# Editing a nanobody against a Campylobacter NifU-domain protein

The target is a NIF system FeS cluster assembly NifU C-terminal domain-containing protein from an unclassified Campylobacter.

Target sequence: MLPFSDEELIEPAKASLAKNLYILERDGGGLEFLGVKNGVVYIKLIGACSGCVASHTTLKYALEKNLKIDIHPDLTLINLNGGKDEFAKL

Starting nanobody, numbered sequentially along the chain: QVQLQESGGGLVQAGGSLRLSCAASGRTSSLNYMGWFRKAPGKEREFVAAILWSNGRTYYADSVKGRFAFSRDNAKNTVYLQMNSLKPEDTAVYYCVATLPKGGLLIIEDDIDYWGQGTQVTVSS

Every structure and binding outcome here is a computed prediction rather than a measurement.

## Round 1: Leu52→Arg

The binder's Leu52 sits in CDR2 and makes no lasting contact with the target. In complex with the target, the Leu52→Arg variant is predicted to lose a great deal of affinity.

The model cannot place this variant with confidence, so there are no contacts to explain the loss. The starting sequence remains the working design.

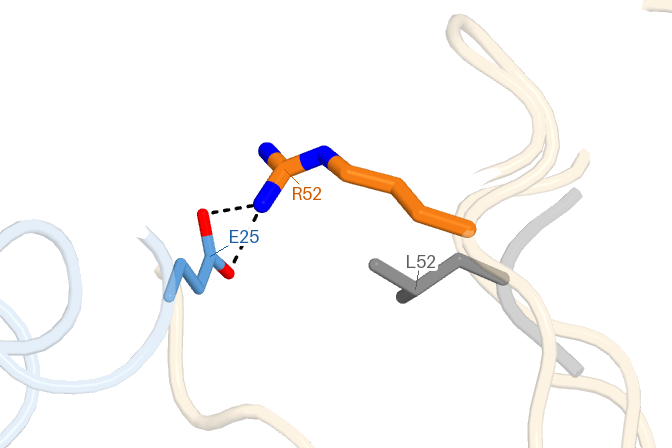
Leu52→Arg near the target's Glu25, with the old side chain in gray, the new one in orange and target residues in blue. Throughout, dashed lines are the polar contacts of just the one model drawn; the text counts only contacts that most of the models share.

## Round 2: Thr99→Asp

Thr99, in the binder's CDR3, has no consistent contact with the target. So what about Thr99→Asp? It is predicted to help binding.

Asp99 stays clear of the target too. The added charge might influence how the loop sits, but the contacts offer no explanation. The edit joins the working design.

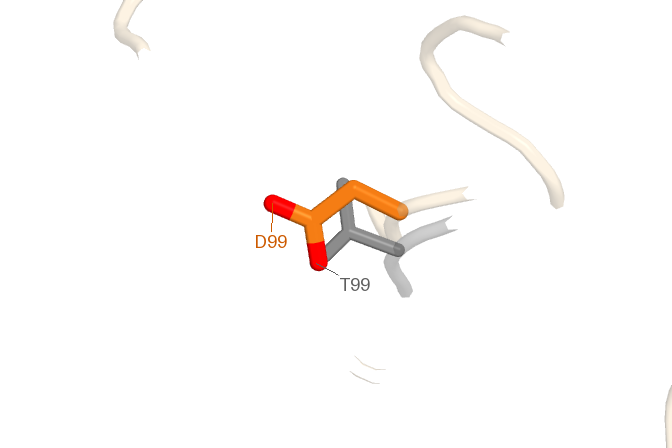
Thr99→Asp, with no target residue close enough to draw.

## Round 3: Asp111→Ser

Asp111 in CDR3 forms a salt bridge with the target's Lys14 while lying near the like-charged Glu11. As a result of Asp111→Ser, predicted affinity drops sharply.

Ser111 only grazes Lys14. A neutral side chain removes the potential repulsion from Glu11, but the salt bridge appears to be worth much more than that relief. Asp111 stays.

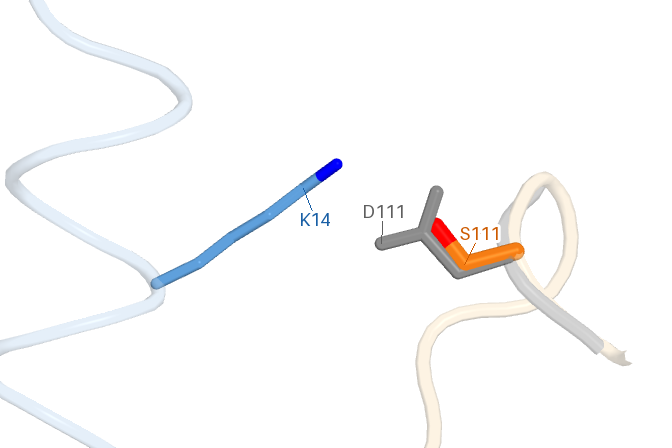
Asp111→Ser beside the target's Lys14.

## Round 4: Tyr59→Phe and Leu105→Phe

Tyr59 in CDR2 rests against the target's Gly28, Gly29, Ile46 and Gly47. Leu105 in CDR3 lies on the target's Gly30 and shares a backbone hydrogen bond with its Leu31. The prediction flags this pair for a possible affinity loss.

Phe59 keeps the same neighbors. Phe105 touches Gly30 and Ile46, but the bond to Leu31 gives way to a backbone hydrogen bond with the target's Glu25. Disturbed strand pairing is a plausible cause, though the missing tyrosine hydroxyl could also matter. Neither edit is kept.

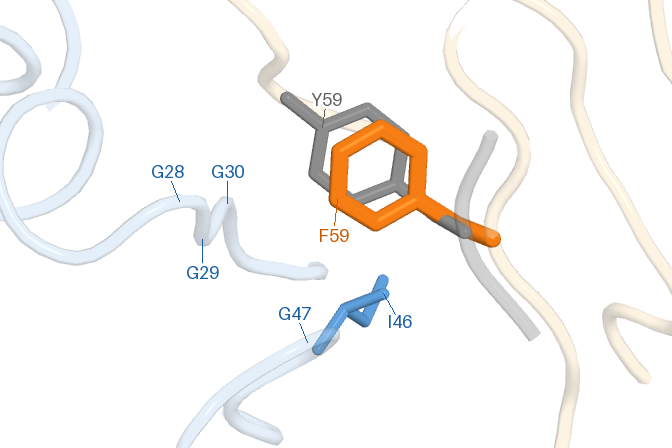
Tyr59→Phe among the target's Gly28, Gly29, Gly30, Ile46 and Gly47.

## Round 5: Leu106→Tyr and Ile107→Arg

In CDR3, Leu106 nestles among the target's Ala18, Leu21 and Leu31. Ile107 pairs its backbone with the target's Leu31 and Phe33 and leans on Glu32 and Ile46. With both edits, the modelled binder holds the target far less firmly.

No reliable binding position emerges. Both replacements bring larger, more polar groups into a largely hydrophobic contact, and either could be responsible. Both are dropped.

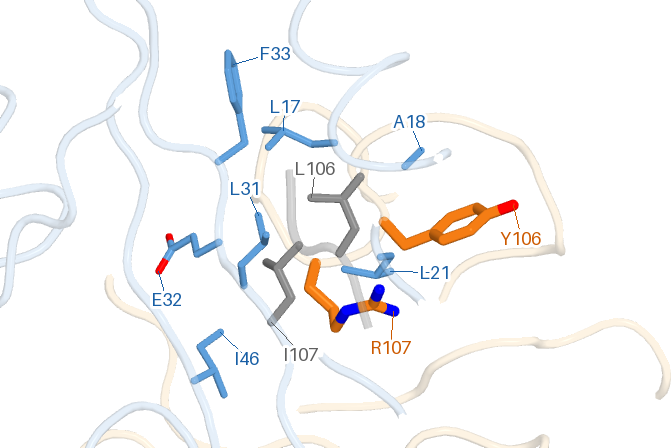
Leu106→Tyr and Ile107→Arg laid onto the earlier design's pose, with the target's Leu17, Ala18, Leu21, Leu31, Glu32, Phe33 and Ile46.

## Round 6: Ile107→Phe

Here the binder's Ile107 changes alone, at its spot along the target's Leu31–Phe33 strand and next to Ile46. Ile107→Phe greatly weakens predicted binding.

Again the complex cannot be modelled with confidence. Since phenylalanine is also hydrophobic, shape is the likely issue: isoleucine's branched side chain suits a strand, and a ring may be too bulky here. Ile107 remains.

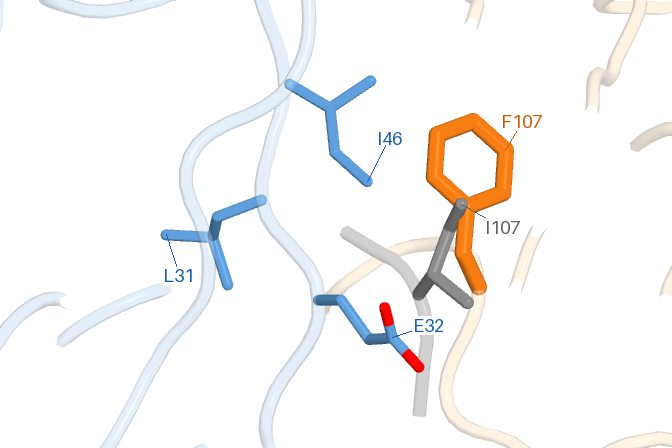
Ile107→Phe with the target's Leu31, Glu32 and Ile46.

## Round 7: Leu106→Pro

The binder's Leu106 covers the patch formed by the target's Ala18, Leu21 and Leu31. For the complex, Leu106→Pro is computed to be a strongly affinity-reducing change.

This variant also lacks a dependable placement. Proline has less reach than leucine and constrains the backbone, which probably disrupts the strand pairing on either side. The working design keeps leucine.

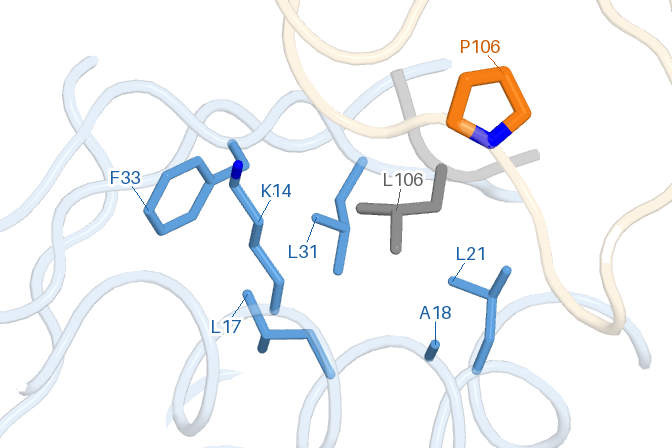
Leu106→Pro laid onto the earlier design's pose, with the target's Lys14, Leu17, Ala18, Leu21, Leu31 and Phe33.

## Round 8: Leu100→Lys, Lys102→Arg and Asp111→Glu

All three positions are in CDR3. Leu100 makes no regular target contact, Lys102 brushes the target's Ala18, and Asp111 bridges to its Lys14 near Glu11. Let's talk about the trio: it helps binding in the prediction.

Lys100 stays off the target, and Arg102 lightly touches Ala18 and Leu21. Glu111, still near Glu11, preserves the salt bridge and now also lies against Lys14. Its extra carbon may improve the fit, but no single edit can take the credit. All three enter the working design.

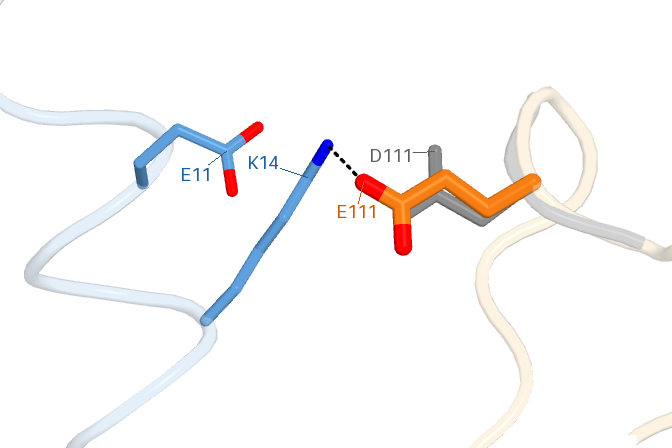
Asp111→Glu with the target's Glu11 and Lys14.

## Round 9: Leu52→Arg and Trp53→Leu

Neither Leu52 nor Trp53, neighbors in CDR2, has a sustained contact with the target. As a result of the two edits, computed affinity decreases.

Arg52 forms a salt bridge with the target's Glu25, while Leu53 makes no lasting contact. Elsewhere, the binder's Tyr59 comes off the target's Ile46. The new charge pair may come at the expense of CDR2 packing. Neither edit is carried forward.

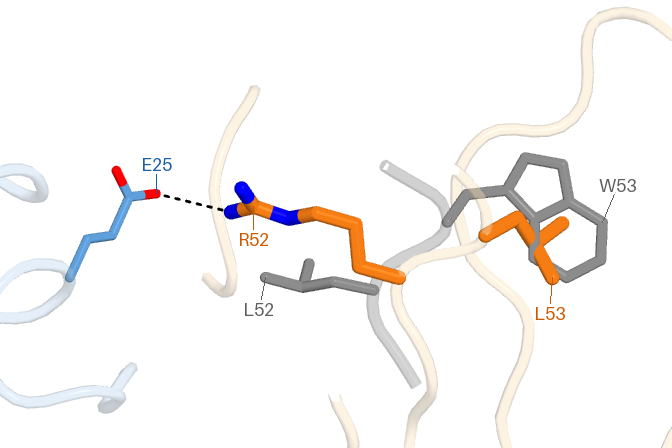
Leu52→Arg and Trp53→Leu near the target's Glu25.

## Round 10: Asn32→Asp, Tyr33→Phe and Leu52→Arg

The binder's Asn32 and Tyr33 are in CDR1, and like Leu52 they have no persistent target contact. The predicted flag on this set is a possible no-op for affinity.

The CDR1 replacements stay off the target. Its Glu25 gains salt bridges from the binder's Arg52 and Arg57 and a hydrogen bond from Tyr59, which again leaves Ile46. Gains and losses may be cancelling. The working design is unchanged.

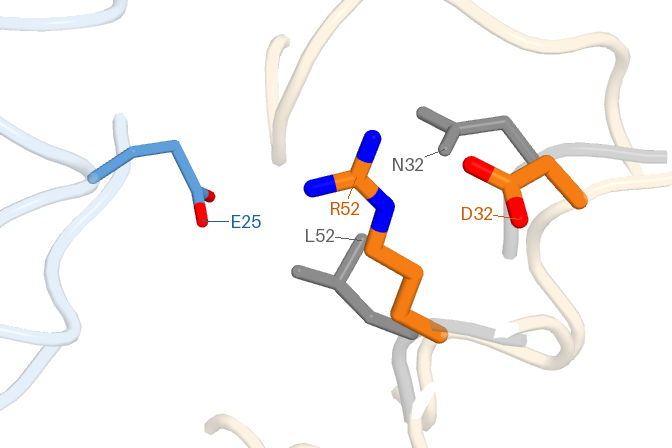
Leu52→Arg and Asn32→Asp, with the target's Glu25.

## Round 11: Arg57→Glu and Tyr59→Thr

In CDR2, Arg57 hydrogen-bonds to the backbone of the target's Glu25 and rests on Gly28, while Tyr59 covers Gly28, Gly29 and Ile46. With these edits, the binder is expected to hold the target less firmly.

Glu57 just skims Gly28. Thr59 bonds to the Gly28 backbone and touches Ile46 and Gly47. An acid probably suits this area poorly, given the target's Glu25 and Asp27, and losing the flat ring over the glycines may add to the cost. Both edits are set aside.

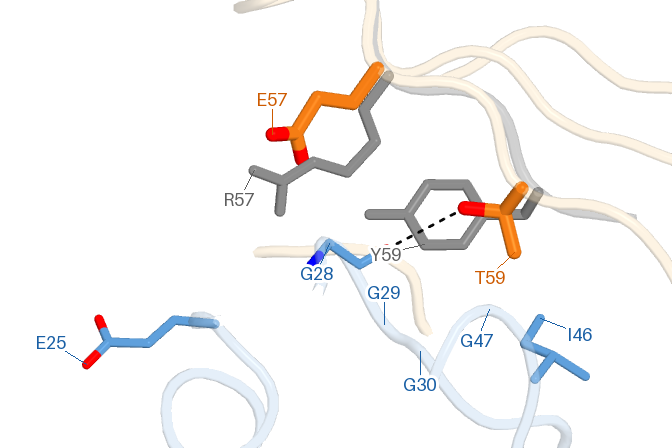
Tyr59→Thr and Arg57→Glu with the target's Glu25, Gly28, Gly29, Gly30, Ile46 and Gly47.

## Round 12: Gly104→Asn and Leu106→Val

Gly104 in CDR3 passes lightly by the target's Leu21 and Glu25, and Leu106 contacts its Ala18, Leu21 and Leu31. Together, the edits weaken predicted binding by a wide margin.

Asn104 settles against Leu21, but the shorter Val106 no longer reaches that residue. An underfilled hydrophobic patch could explain the loss, as could giving up glycine's backbone freedom. Neither edit stays.

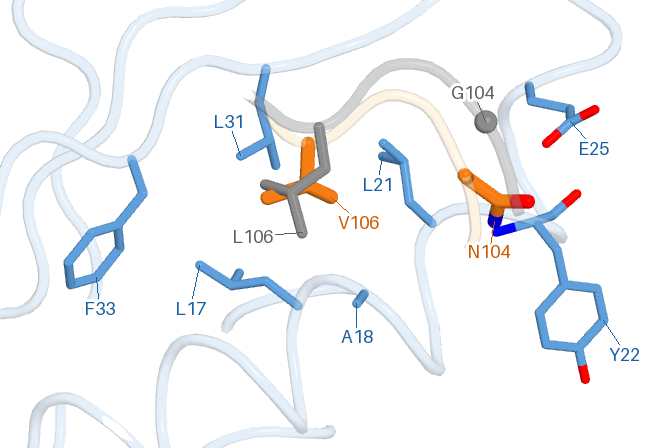
Leu106→Val and Gly104→Asn with the target's Leu17, Ala18, Leu21, Tyr22, Glu25, Leu31 and Phe33.

## Round 13: Asn32→Asp

The binder's Asn32, which has no steady partner on the target, now changes by itself. In the modelled complex, Asn32→Asp is roughly affinity-neutral.

Asp32 finds no partner either. The binder's Asn55 and Tyr59 gain hydrogen bonds to the target's Glu25, while Leu105 slips off the target's Gly30, perhaps an even trade. The edit is not adopted.

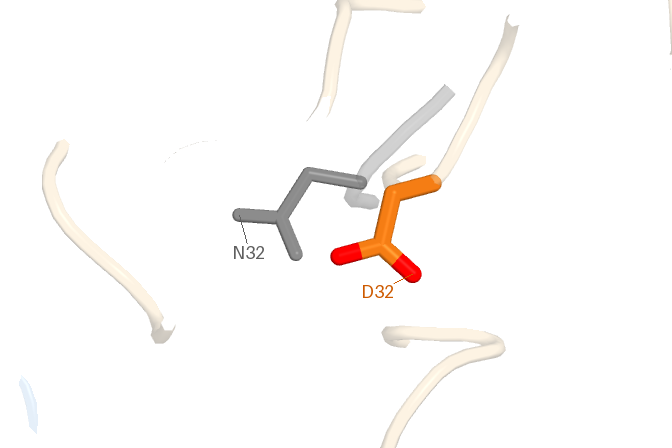
Asn32→Asp, with no target residue near enough to show.

## Round 14: Leu52→Arg

Leu52 still has no lasting target contact, and this time it changes alone in the design from round 8. How does Leu52→Arg fare here? It is predicted to hurt binding.

Arg52 makes its salt bridge to the target's Glu25, so the contacts do not account for the loss. One possibility is that leucine supports the binder's own loops in a way arginine cannot. Leu52 is retained.

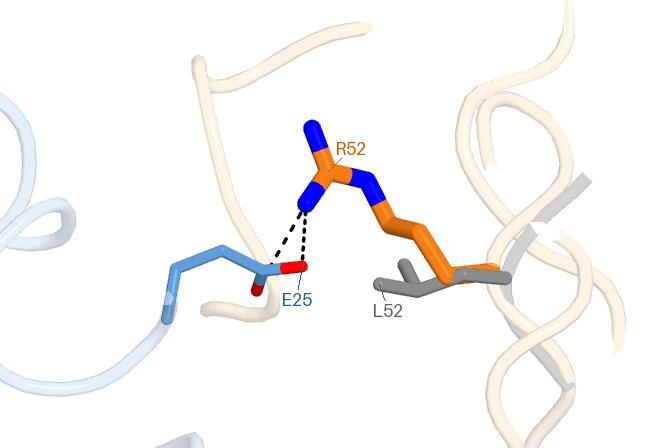
Leu52→Arg and the target's Glu25.

## Round 15: Asn32→Asp and Tyr33→Phe

These two CDR1 residues of the binder make no regular contact with the target. As a result of the pair of edits, predicted affinity increases.

Neither replacement engages the target, but the binder's Asn55 gains a hydrogen bond to the target's Glu25. That bond also appeared in round 13, so it cannot fully explain the gain. The comparison points to Tyr33→Phe, at least alongside Asp32, possibly through loop packing. It also suggests that Arg52 masked the benefit in round 10. Both edits join the working design.

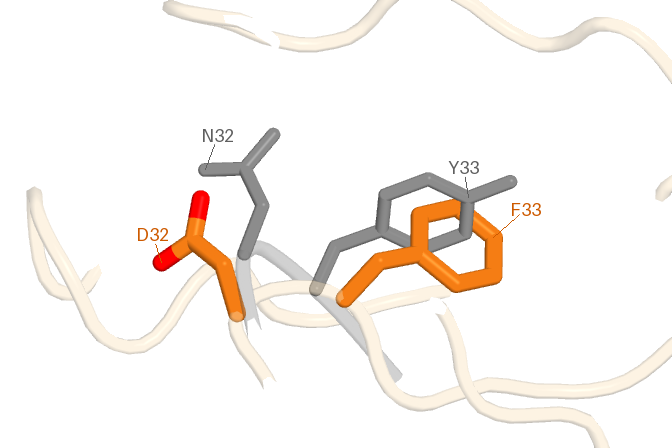
Asn32→Asp and Tyr33→Phe, with no target residue within drawing range.

## Round 16: Ile107→Val

The binder's Ile107 shares backbone hydrogen bonds with the target's Leu31 and Phe33 and touches its Glu32 and Ile46. The prediction flags Ile107→Val as possibly making no difference to affinity.

Val107 loses Ile46 but keeps the rest. Elsewhere, the binder's Asp62 and Lys65 gain hydrogen bonds to the target's Ser50 and Ala48 backbone, respectively. Valine shares isoleucine's compact, strand-friendly branching, which may explain why it is tolerated where phenylalanine is not. The working design keeps Ile107.

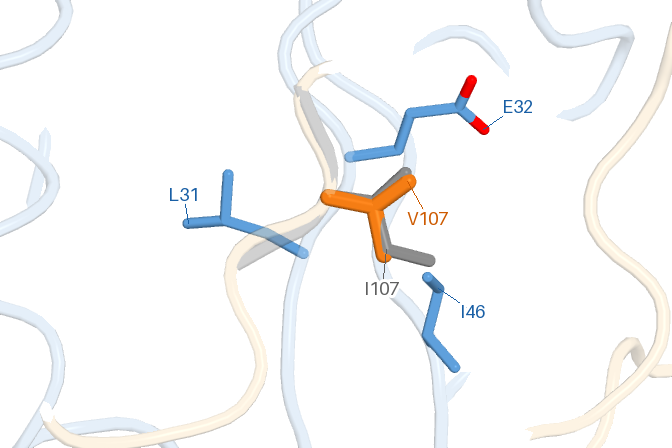
Ile107→Val beside the target's Leu31, Glu32 and Ile46.

## Round 17: Tyr59→Gly, Leu106→Phe and Ile108→Val

Tyr59 now hydrogen-bonds to the target's Glu25 and rests on Gly29. In CDR3, Leu106 meets the target's Ala18, Leu21 and Leu31, and Ile108 meets its Lys14 and Phe33. With all three edits, the modelled binder holds the target less firmly.

Phe106 adds contacts with Lys14 and Leu17, but Val108 loses Phe33 and Gly59 only brushes Ile46, Gly47 and Ala48. The binder's Arg57 gains packing against Glu25, while Asn55 loses its bond there, Leu105 leaves Ile46, and framework Glu44 loses a salt bridge to the target's Lys84. The scattered losses probably outweigh the gains, though the edits cannot be separated. None is kept.

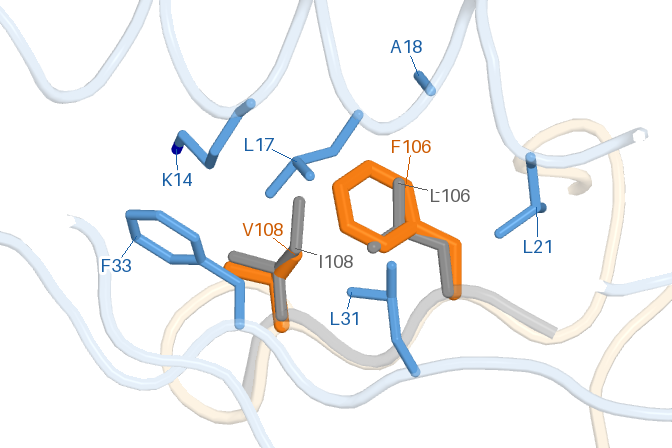
Leu106→Phe and Ile108→Val with the target's Lys14, Leu17, Ala18, Leu21, Leu31 and Phe33.

## Round 18: Gly103→Leu

Gly103 in CDR3 has only a glancing contact with the target's Leu21. Gly103→Leu weakens binding in the prediction.

Leu103 gets no better grip on Leu21, and the binder's Glu111 stops packing against the target's Lys14. The loop may need glycine's flexibility to seat the residues that follow. Gly103 stays.

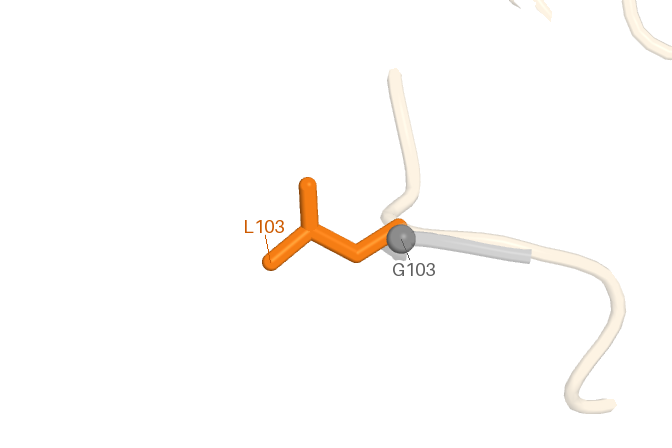
Gly103→Leu, with no target residue close enough to appear.

## Round 19: Arg57→Ser

Arg57 in CDR2 grips the target's Glu25 through both a salt bridge and a hydrogen bond to its backbone, and also lies on Gly28. For the complex, Arg57→Ser is predicted to be an affinity-reducing change.

Ser57 has no stable target contact, and the salt bridge between the binder's Glu44 and the target's Lys84 disappears. As in round 11, the result suggests that arginine's reach and positive charge both suit this site. Arg57 remains.

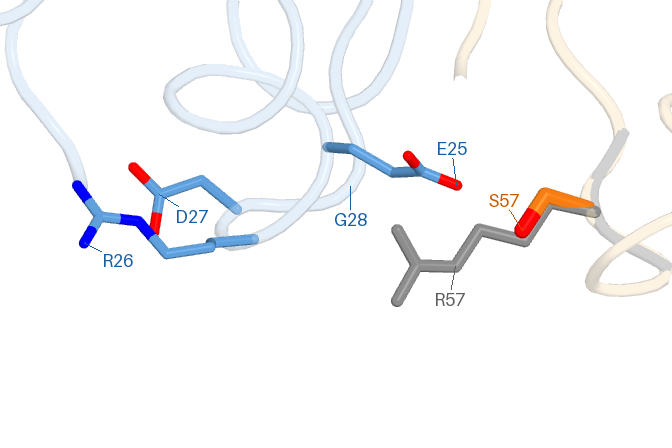
Arg57→Ser with the target's Glu25, Arg26, Asp27 and Gly28.

## The best design

The best design comes from round 15 and carries Asn32→Asp, Tyr33→Phe, Thr99→Asp, Leu100→Lys, Lys102→Arg and Asp111→Glu. It is predicted to bind far better than the starting nanobody, with a confidently modelled interface.

Final sequence: QVQLQESGGGLVQAGGSLRLSCAASGRTSSLDFMGWFRKAPGKEREFVAAILWSNGRTYYADSVKGRFAFSRDNAKNTVYLQMNSLKPEDTAVYYCVADKPRGGLLIIEDEIDYWGQGTQVTVSS

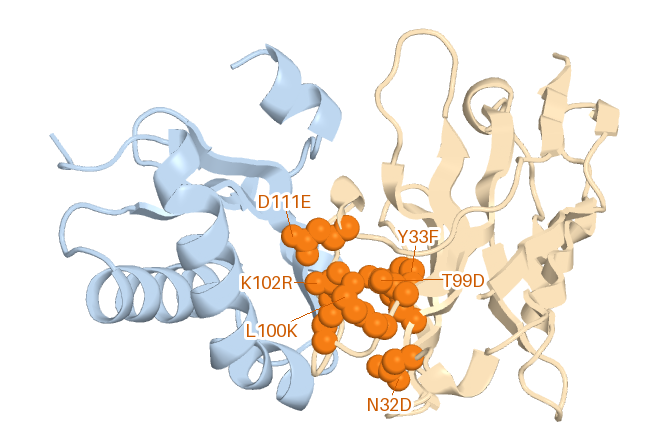
The whole final complex, with the target in pale blue, the binder in pale orange and side chains that differ from the start as orange spheres.

## What this target wants

The predictions favor a CDR3 whose residues 105 and 107 pair their backbones with the target's Leu31–Phe33 strand. Leucine at 106 covers the target's Ala18, Leu21 and Leu31, position 107 takes isoleucine or valine, and Ile108 rests on the target's Lys14 and Phe33.

Around that core, they favor an acid at binder position 111 for the target's Lys14, and Arg57, joined by Asn55 and Tyr59, for its Glu25. The binder's Glu44 and Glu109 bridge to the target's Lys84, and framework Phe47 rests on its Ile46, though these three were never edited. Edits away from direct contact also help in the models, notably Asp99 and the CDR1 pair.

The predictions argue against proline at 106, phenylalanine at 107, leucine at 103 and serine at 57 or 111. They also disfavor arginine at 52, even when it forms an attractive-looking salt bridge.